# Reading the interface between a minibinder and a Streptomyces ATP/GTP-binding protein

A loop tyrosine is the only aromatic residue at the heart of this site on an ATP/GTP-binding protein from Streptomyces. The rest of the site, also largely loop, mixes hydrophobic, small polar and positively charged residues. Its partner here is a minibinder of 92 residues.

Target sequence: MCPLAAAGAAAAGALAGGPQTFWAETAPVATVDPAQLAQEALDKMTLRGPDIGITPRPGGKGVVGMPVWMWTTKSAETYGPNSASASAGGVTVTATARVKRIVWSMGDGASVTCTTAGTPYKTSYGKRNSPDCGHRYSKPSSTEPGGRFHVSATSTWQVDWEVDGGGESGELSETRTSDVDINVAEVQVLN

Starting binder sequence: MDEKKVEKKIKKVFREELKKFGFIPEDDDEENEELTPHIKFEEDGVTISLPEGHLAGALLTITEKHLPEVWMFIEDGNFIIQGDKEDAEKLL

Backbone model:
Amino acid sequence: MCPLAAAGAAAAGALAGGPQTFWAETAPVATVDPAQLAQEALDKMTLRGPDIGITPRPGGKGVVGMPVWMWTTKSAETYGPNSASASAGGVTVTATARVKRIVWSMGDGASVTCTTAGTPYKTSYGKRNSPDCGHRYSKPSSTEPGGRFHVSATSTWQVDWEVDGGGESGELSETRTSDVDINVAEVQVLN
Amino acid sequence: MDEKKVEKKIKKVFREELKKFGFIPEDDDEENEELTPHIKFEEDGVTISLPEGHLAGALLTITEKHLPEVWMFIEDGNFIIQGDKEDAEKLL
């Protein structure tokens, strides 16, 4: 004997009368979809694209061949973790979002995939390459329409959710993009 | 580290190289603000700046010769050079 009707999905306040299987005489109960609650929890979060850090700073000019460092602040809205819950019908789903990677389109045809938030540049680093998220331009931005490289940083947010108290779980994925334009000049050594 | 000594040495190196490139006459003993680097020391870093003008090629050449580990960029009309204080101290 299979009591499949123990938690049947039916509209509240409306009882389906008539001859039916043993389990079907129970009162209608609205069934909650945990995946829908996960989407509701996600919708409560503010997930943003990277808070772009880059060398050179916008408004300045980089030099061809000098290292470019890329990073984001590590806040709940820019990198995670970020978390929210949604509840209905006695079921609560908690979702946690984290940035899995950031893909930087550098405006010169290159893309750089970073699996960290990047390392903020400091004066004392000199011309060291970024340890985890960097680039070097081989041509000046004057070669681009408008004279600037358009840099685009796209975060992939991985959202893991689960029903509180155990049971069903799953994943969602979201992307967010931030942009900045930078200027890079060519400077030639003298002989 | 003696920041005053390092600052003096940086200014001397830049002045001597700029004379070699012809931006400063050989017999000129007077400072020119536009040809004299301004130096700022921070906790572990140093920033050297000059107005960018027509000097960018010379300044890049000087830094590659004497300060090979520094980073450089242009901001607010200045040529900016940044690096570790210890690398700058090696000029002494």

Every structure and binding effect described here is computed, not measured. Each candidate makes one swap in the best design so far and is compared with it.

## 1. G83L

Binder G83, in the fourth strand, makes a backbone-to-backbone hydrogen bond with target T123. Would you class G83L as affinity-enhancing, affinity-reducing or affinity-neutral?

Strongly affinity-reducing, by prediction. The candidate cannot be placed reliably on the target, so the leucine's contacts are unknown. A likely explanation is that the chains approach too closely here to admit a bulky side chain.

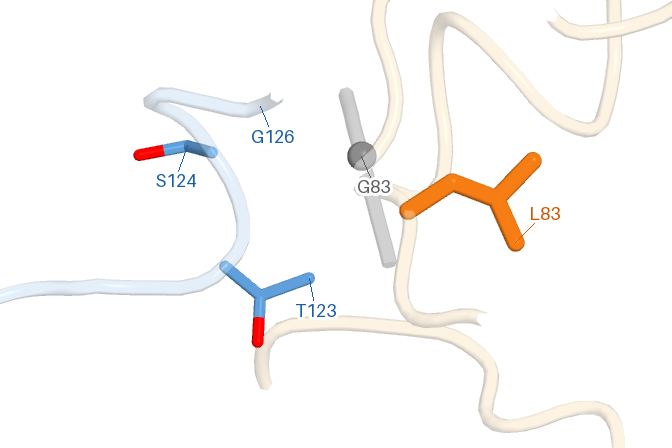
G83L near target T123, S124 and G126, with the old residue in gray, the new one in orange and the target's residues in blue. Throughout, dashed lines are the polar contacts of just the one model drawn; the text goes by what most predictions agree on, which may be fewer bonds.

## 2. D44G

Binder D44 sits in a loop, forming a salt bridge with target K122 while resting against and hydrogen-bonding to target S124. Which way does predicted affinity move with D44G?

Steeply downward, and no dependable bound arrangement emerges. Glycine removes the carboxylate and gives the loop more freedom, either of which could weaken its hold on the target.

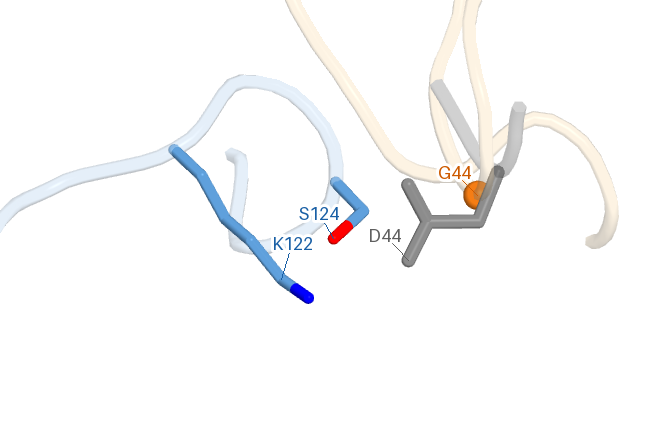
D44G beside target K122 and S124.

## 3. W71F

In the binder's third strand, W71 lies against target T55, P56, M66, P67, Y121, G126 and K127, and hydrogen-bonds to the P67 backbone. Is there any binding benefit from W71F?

Yes, a large predicted benefit. F71 keeps contact with target M66, P67, Y121 and G126 but gives up the others, including the hydrogen bond. Those losses do not explain the gain; perhaps the smaller ring settles more easily among the methionine, proline and tyrosine. W71F is carried forward.

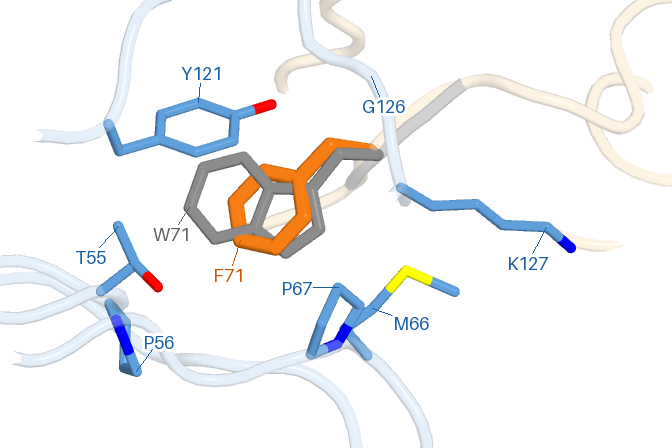
W71F among target T55, P56, M66, P67, Y121, G126 and K127.

## 4. E42L

Binder E42, in the first strand, only grazes target T123. What verdict would you give E42L for binding?

Unfavourable; predicted binding falls sharply, and the position of the binder becomes uncertain. So slight a contact cannot account for this, though the glutamate may matter through its charge or its role in the binder's own fold.

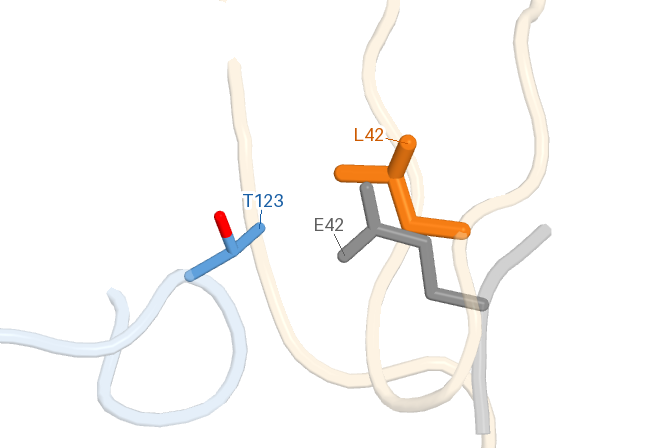
E42L next to target T123.

## 5. Q82D

In the best design so far, Q82 of the binder's fourth strand leans on target T123 and hydrogen-bonds to it. Does Q82D improve recognition of the target?

No, predicted recognition is much worse, with no trustworthy picture of the complex. Aspartate is poorly suited to strands, and it may also put a charge where shedding water is costly.

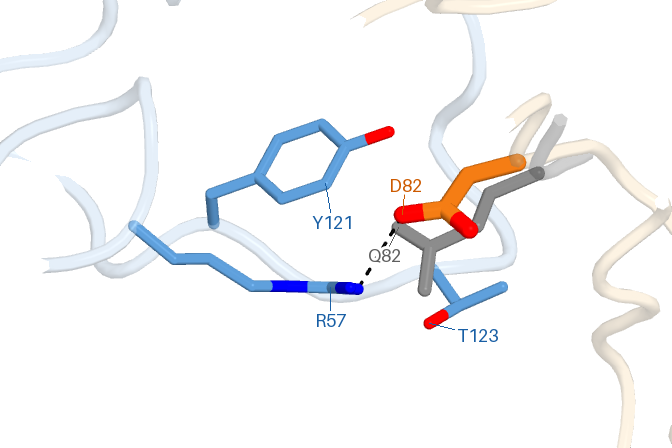
Q82D with target R57, Y121 and T123.

## 6. Q82T

Q82T replaces the same binder glutamine, which touches and hydrogen-bonds to target T123. Is binding preserved in this candidate?

Yes, it is predicted to be essentially preserved. T82 still rests on target T123 and now hydrogen-bonds to target Y121, while binder M72 loses contact with target M66. Since threonine is also short, aspartate's problem is probably charge or strand preference more than length. The best design so far keeps Q82.

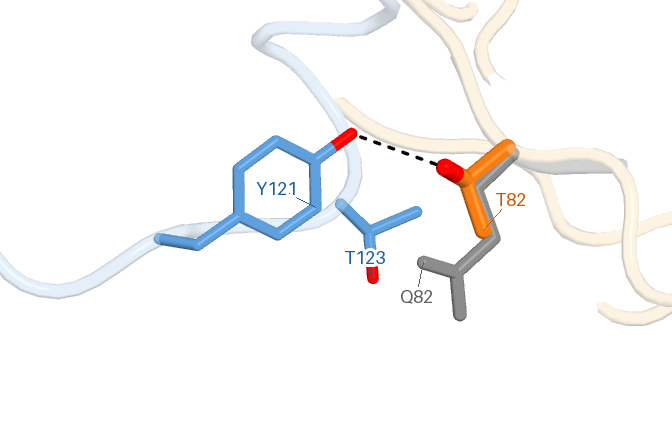
Q82T beside target Y121 and T123.

## 7. I74H

Binder I74, in the third strand, lies against target K61, and their backbones share a hydrogen bond. Is I74H affinity-enhancing, affinity-reducing or affinity-neutral?

It is predicted to be affinity-reducing by a wide margin, and its contacts cannot be assigned with confidence. Isoleucine favours an extended backbone and suits the hydrocarbon stem of a lysine. A polar histidine ring probably does both jobs less well.

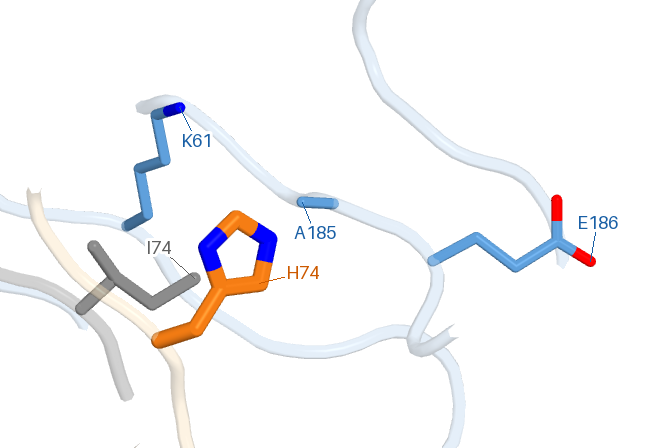
I74H near target K61, A185 and E186.

## 8. V70E

Binder V70, in the loop just before the third strand, brushes target M66, G126 and K127. In which direction does affinity move with V70E?

Far downward in the prediction, which leaves the binding mode unresolved. Valine's light contacts say little about why. One possibility is that a charge is poorly tolerated beside the hydrophobic contact made by binder F71.

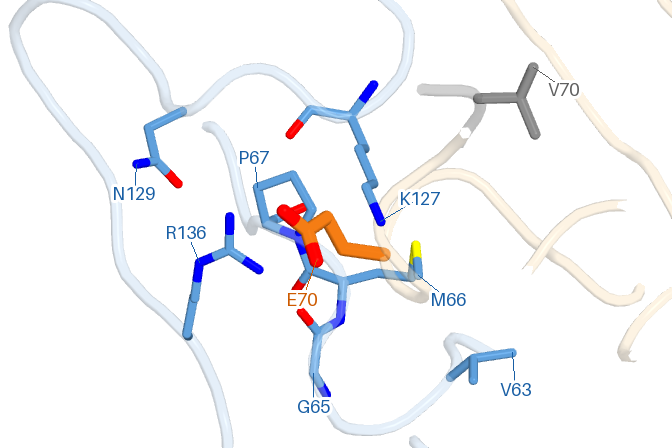
V70E laid onto the earlier design's pose, near target V63, M66, P67, K127 and R136.

## 9. V70D

V70D puts a shorter acid in place of that binder valine, with its faint contacts to target M66, G126 and K127. Does it bring any binding benefit?

None. It is a major predicted liability, again without a convincing complex. Acids of both lengths fare badly despite the nearby target K127, which suggests that a neighbouring positive charge cannot make up for losing the nonpolar valine.

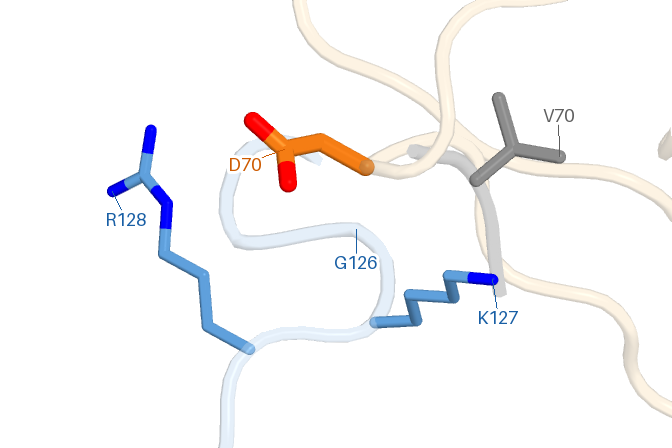
V70D laid onto the earlier design's pose, beside target G126, K127 and R128.

## 10. F71D

The ring of binder F71 nestles against target M66, P67, Y121 and G126. How would you judge F71D for binding?

Very unfavourable; computed binding drops, and no clear docking position remains. Both tryptophan and phenylalanine can cover this largely nonpolar patch, whereas a small, charged aspartate presumably cannot.

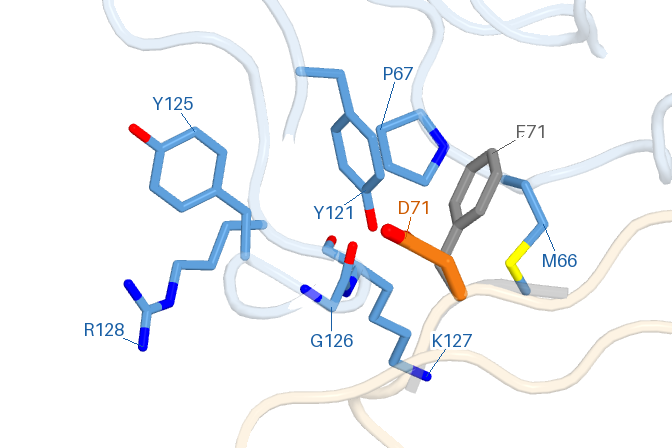
F71D laid onto the earlier design's pose, among target M66, P67, Y121 and G126.

## 11. D44N

Binder D44 pairs with the charge of target K122, and also touches and hydrogen-bonds to target S124. Does D44N, which substitutes a neutral amide, confer better recognition?

No, modelled recognition worsens greatly, and the bound geometry is in doubt. Asparagine has nearly the shape of aspartate, yet it fares poorly, as glycine does. The shared loss is the carboxylate, so the negative charge probably matters.

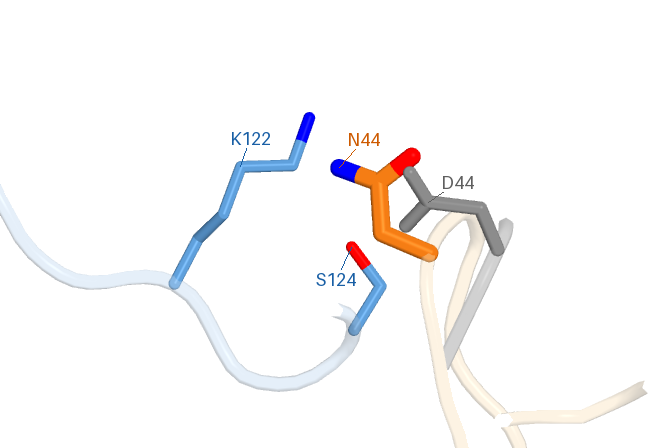
D44N laid onto the earlier design's pose, next to target K122 and S124.

## 12. Q82Y

Q82Y places an aromatic ring where the binder's glutamine contacts and hydrogen-bonds to target T123. Does binding hold up?

No, it is predicted to be much reduced, and the tyrosine's partners cannot be identified reliably. The ring may simply be too large. Together, the swaps at this position point to an uncharged polar side chain of modest size.

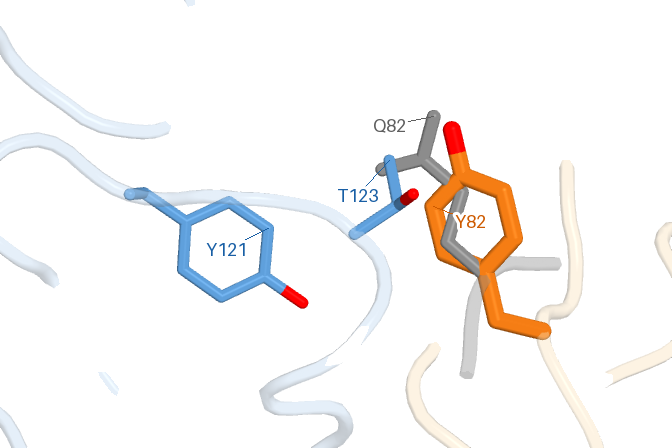
Q82Y near target Y121 and T123.

## 13. G45Q

Binder G45, in the second strand, makes only glancing contact with target T123 and S124. Would you expect G45Q to enhance affinity, reduce it or leave it alone?

It reduces predicted affinity severely, leaving no well-defined complex. Glycine may be needed to leave room for the target's helix, or to let the binder's chain turn just after D44.

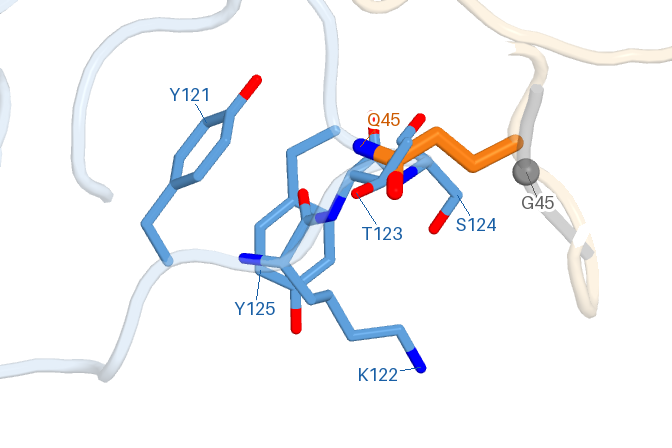
G45Q laid onto the earlier design's pose, alongside target Y121 through Y125.

## 14. D84A

Binder D84, in the loop after the fourth strand, forms a salt bridge with target R128. Is anything gained in binding from D84A?

Yes, there is a clear predicted benefit. The salt bridge goes, and A84 sits against target S124. An exposed ion pair often contributes little because water competes for both charges, so a small neutral group may be the better fit beside the target's helix. D84A joins W71F in the best design so far.

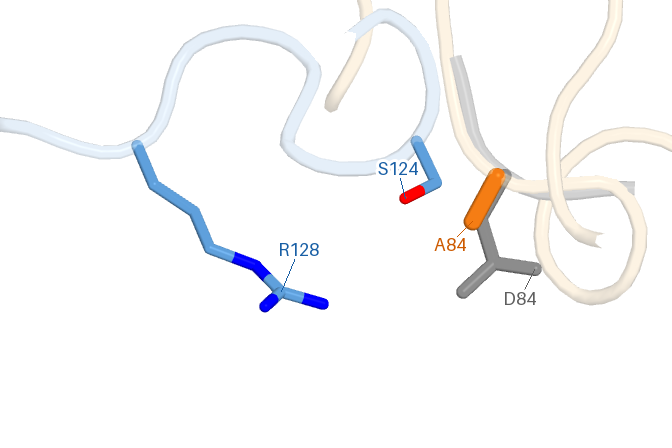
D84A with target S124 and R128.

## 15. F73Y

Binder F73, in the third strand, skims target K61, G62 and V63. What is your verdict on F73Y?

Neutral; predicted binding is about flat. Y73 touches the same target residues just as lightly, so the added hydroxyl seems to find neither a partner nor an obstacle there. The binder keeps F73.

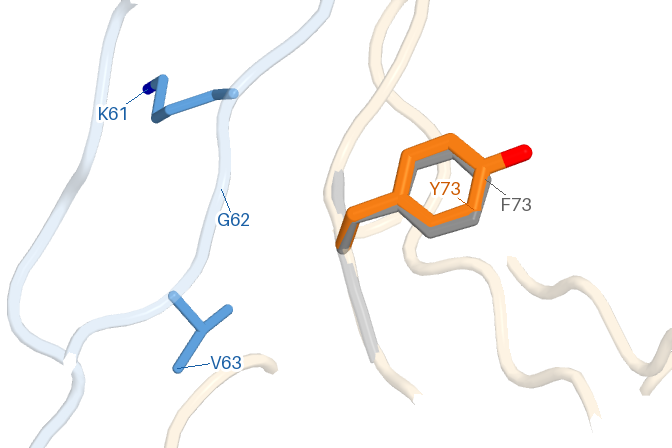
F73Y alongside target K61, G62 and V63.

## 16. L60K

In the binder's second helix, L60 rests on target V187 and V189. Is the target better recognised with L60K?

Yes, predicted recognition improves. K60 keeps both valine contacts, adds target V63 and hydrogen-bonds to the backbone of target V187. Lysine's long hydrocarbon stem probably stands in for leucine, while its amino group can reach a backbone oxygen. L60K is carried forward with W71F and D84A.

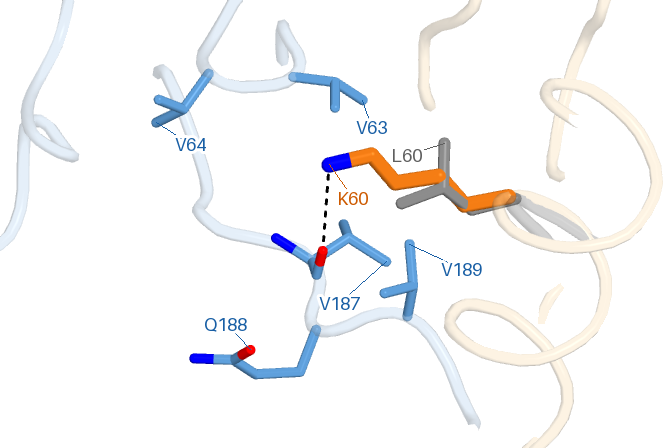
L60K among target V63, V64, V187, Q188 and V189.

## 17. I74P

Binder I74 meets target K61 through both close packing and a hydrogen bond between backbones. Is binding preserved in the I74P candidate?

No, predicted binding falls a long way, and no credible bound structure results. Proline has no backbone NH to donate and tends to distort strands, so it likely disrupts the pairing with target K61. Like histidine, it also lacks isoleucine's branched hydrophobic shape.

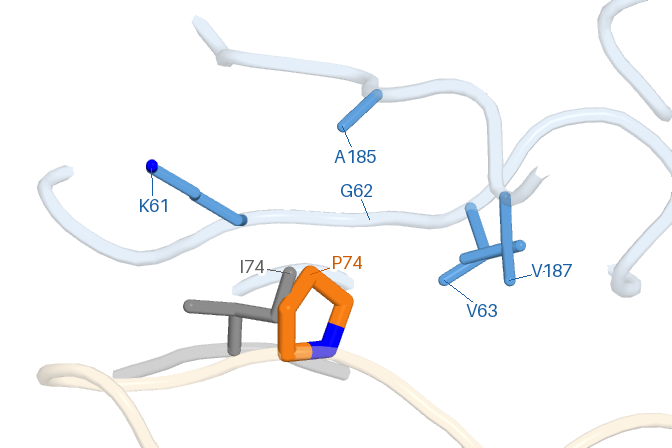
I74P near target K61, G62, V63, A185 and V187.

## 18. G83V

In the best design so far, binder G83 only lightly touches target T123, S124 and G126. Where does affinity go with G83V?

Sharply downward, according to the prediction. V83 just grazes target T123. Binder D44 gains a hydrogen bond to the T123 backbone, but binder E69 loses its backbone bond to target K127, and binder F71 no longer lies against target G126. Added bulk seems to shift the neighbouring interface, which would also fit the G83L result.

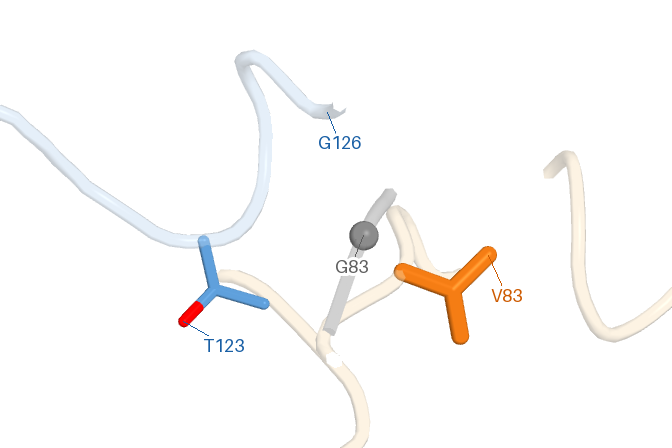
G83V beside target T123 and G126.

## The best design overall

The best design is candidate 16, which combines L60K, W71F and D84A. It is predicted to bind far better than the starting design, and its interface is modelled with confidence.

Final binder sequence: MDEKKVEKKIKKVFREELKKFGFIPEDDDEENEELTPHIKFEEDGVTISLPEGHLAGALKTITEKHLPEVFMFIEDGNFIIQGAKEDAEKLL

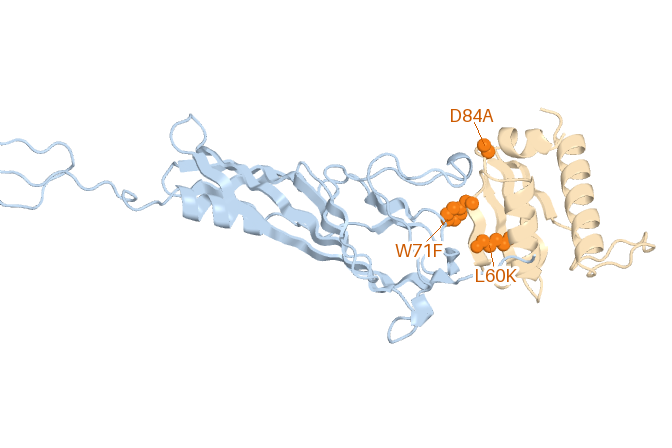
The whole final complex, with the target in pale blue, the binder in pale orange and the side chains that differ from the start as orange spheres.

## What this target wants from a binder

The predictions favour an aromatic ring at binder position 71, against target M66, P67, Y121, G126 and K127, with phenylalanine well ahead of tryptophan. At binder position 60 they prefer lysine to leucine, probably because it both covers the target's valines and bonds to the backbone. Beside target T123 and S124, they favour a binder with alanine at 84, glutamine or threonine at 82, glycine at 45 and 83, and the acids E42 and D44. In the final model D44 holds target S124 through backbone hydrogen bonds, so its earlier salt bridge may not be the whole reason for that preference.

Backbone hydrogen bonds also link binder P68 and E69 to target K127, and binder I74 to target K61, where a branched, strand-forming side chain is favoured. Binder F21 and T61 meet target L190, binder M72 touches target M66, and binder E75 pairs with target R57, although no swap tests these positions.

The predictions argue against acids at binder positions 70, 71 and 82, added bulk at 45, 82 and 83, histidine or proline at 74, leucine at 42, and removing the charge at 44. They also suggest caution with residues that hardly touch the target, since the swaps at binder E42, G45 and V70 are all very costly in the models.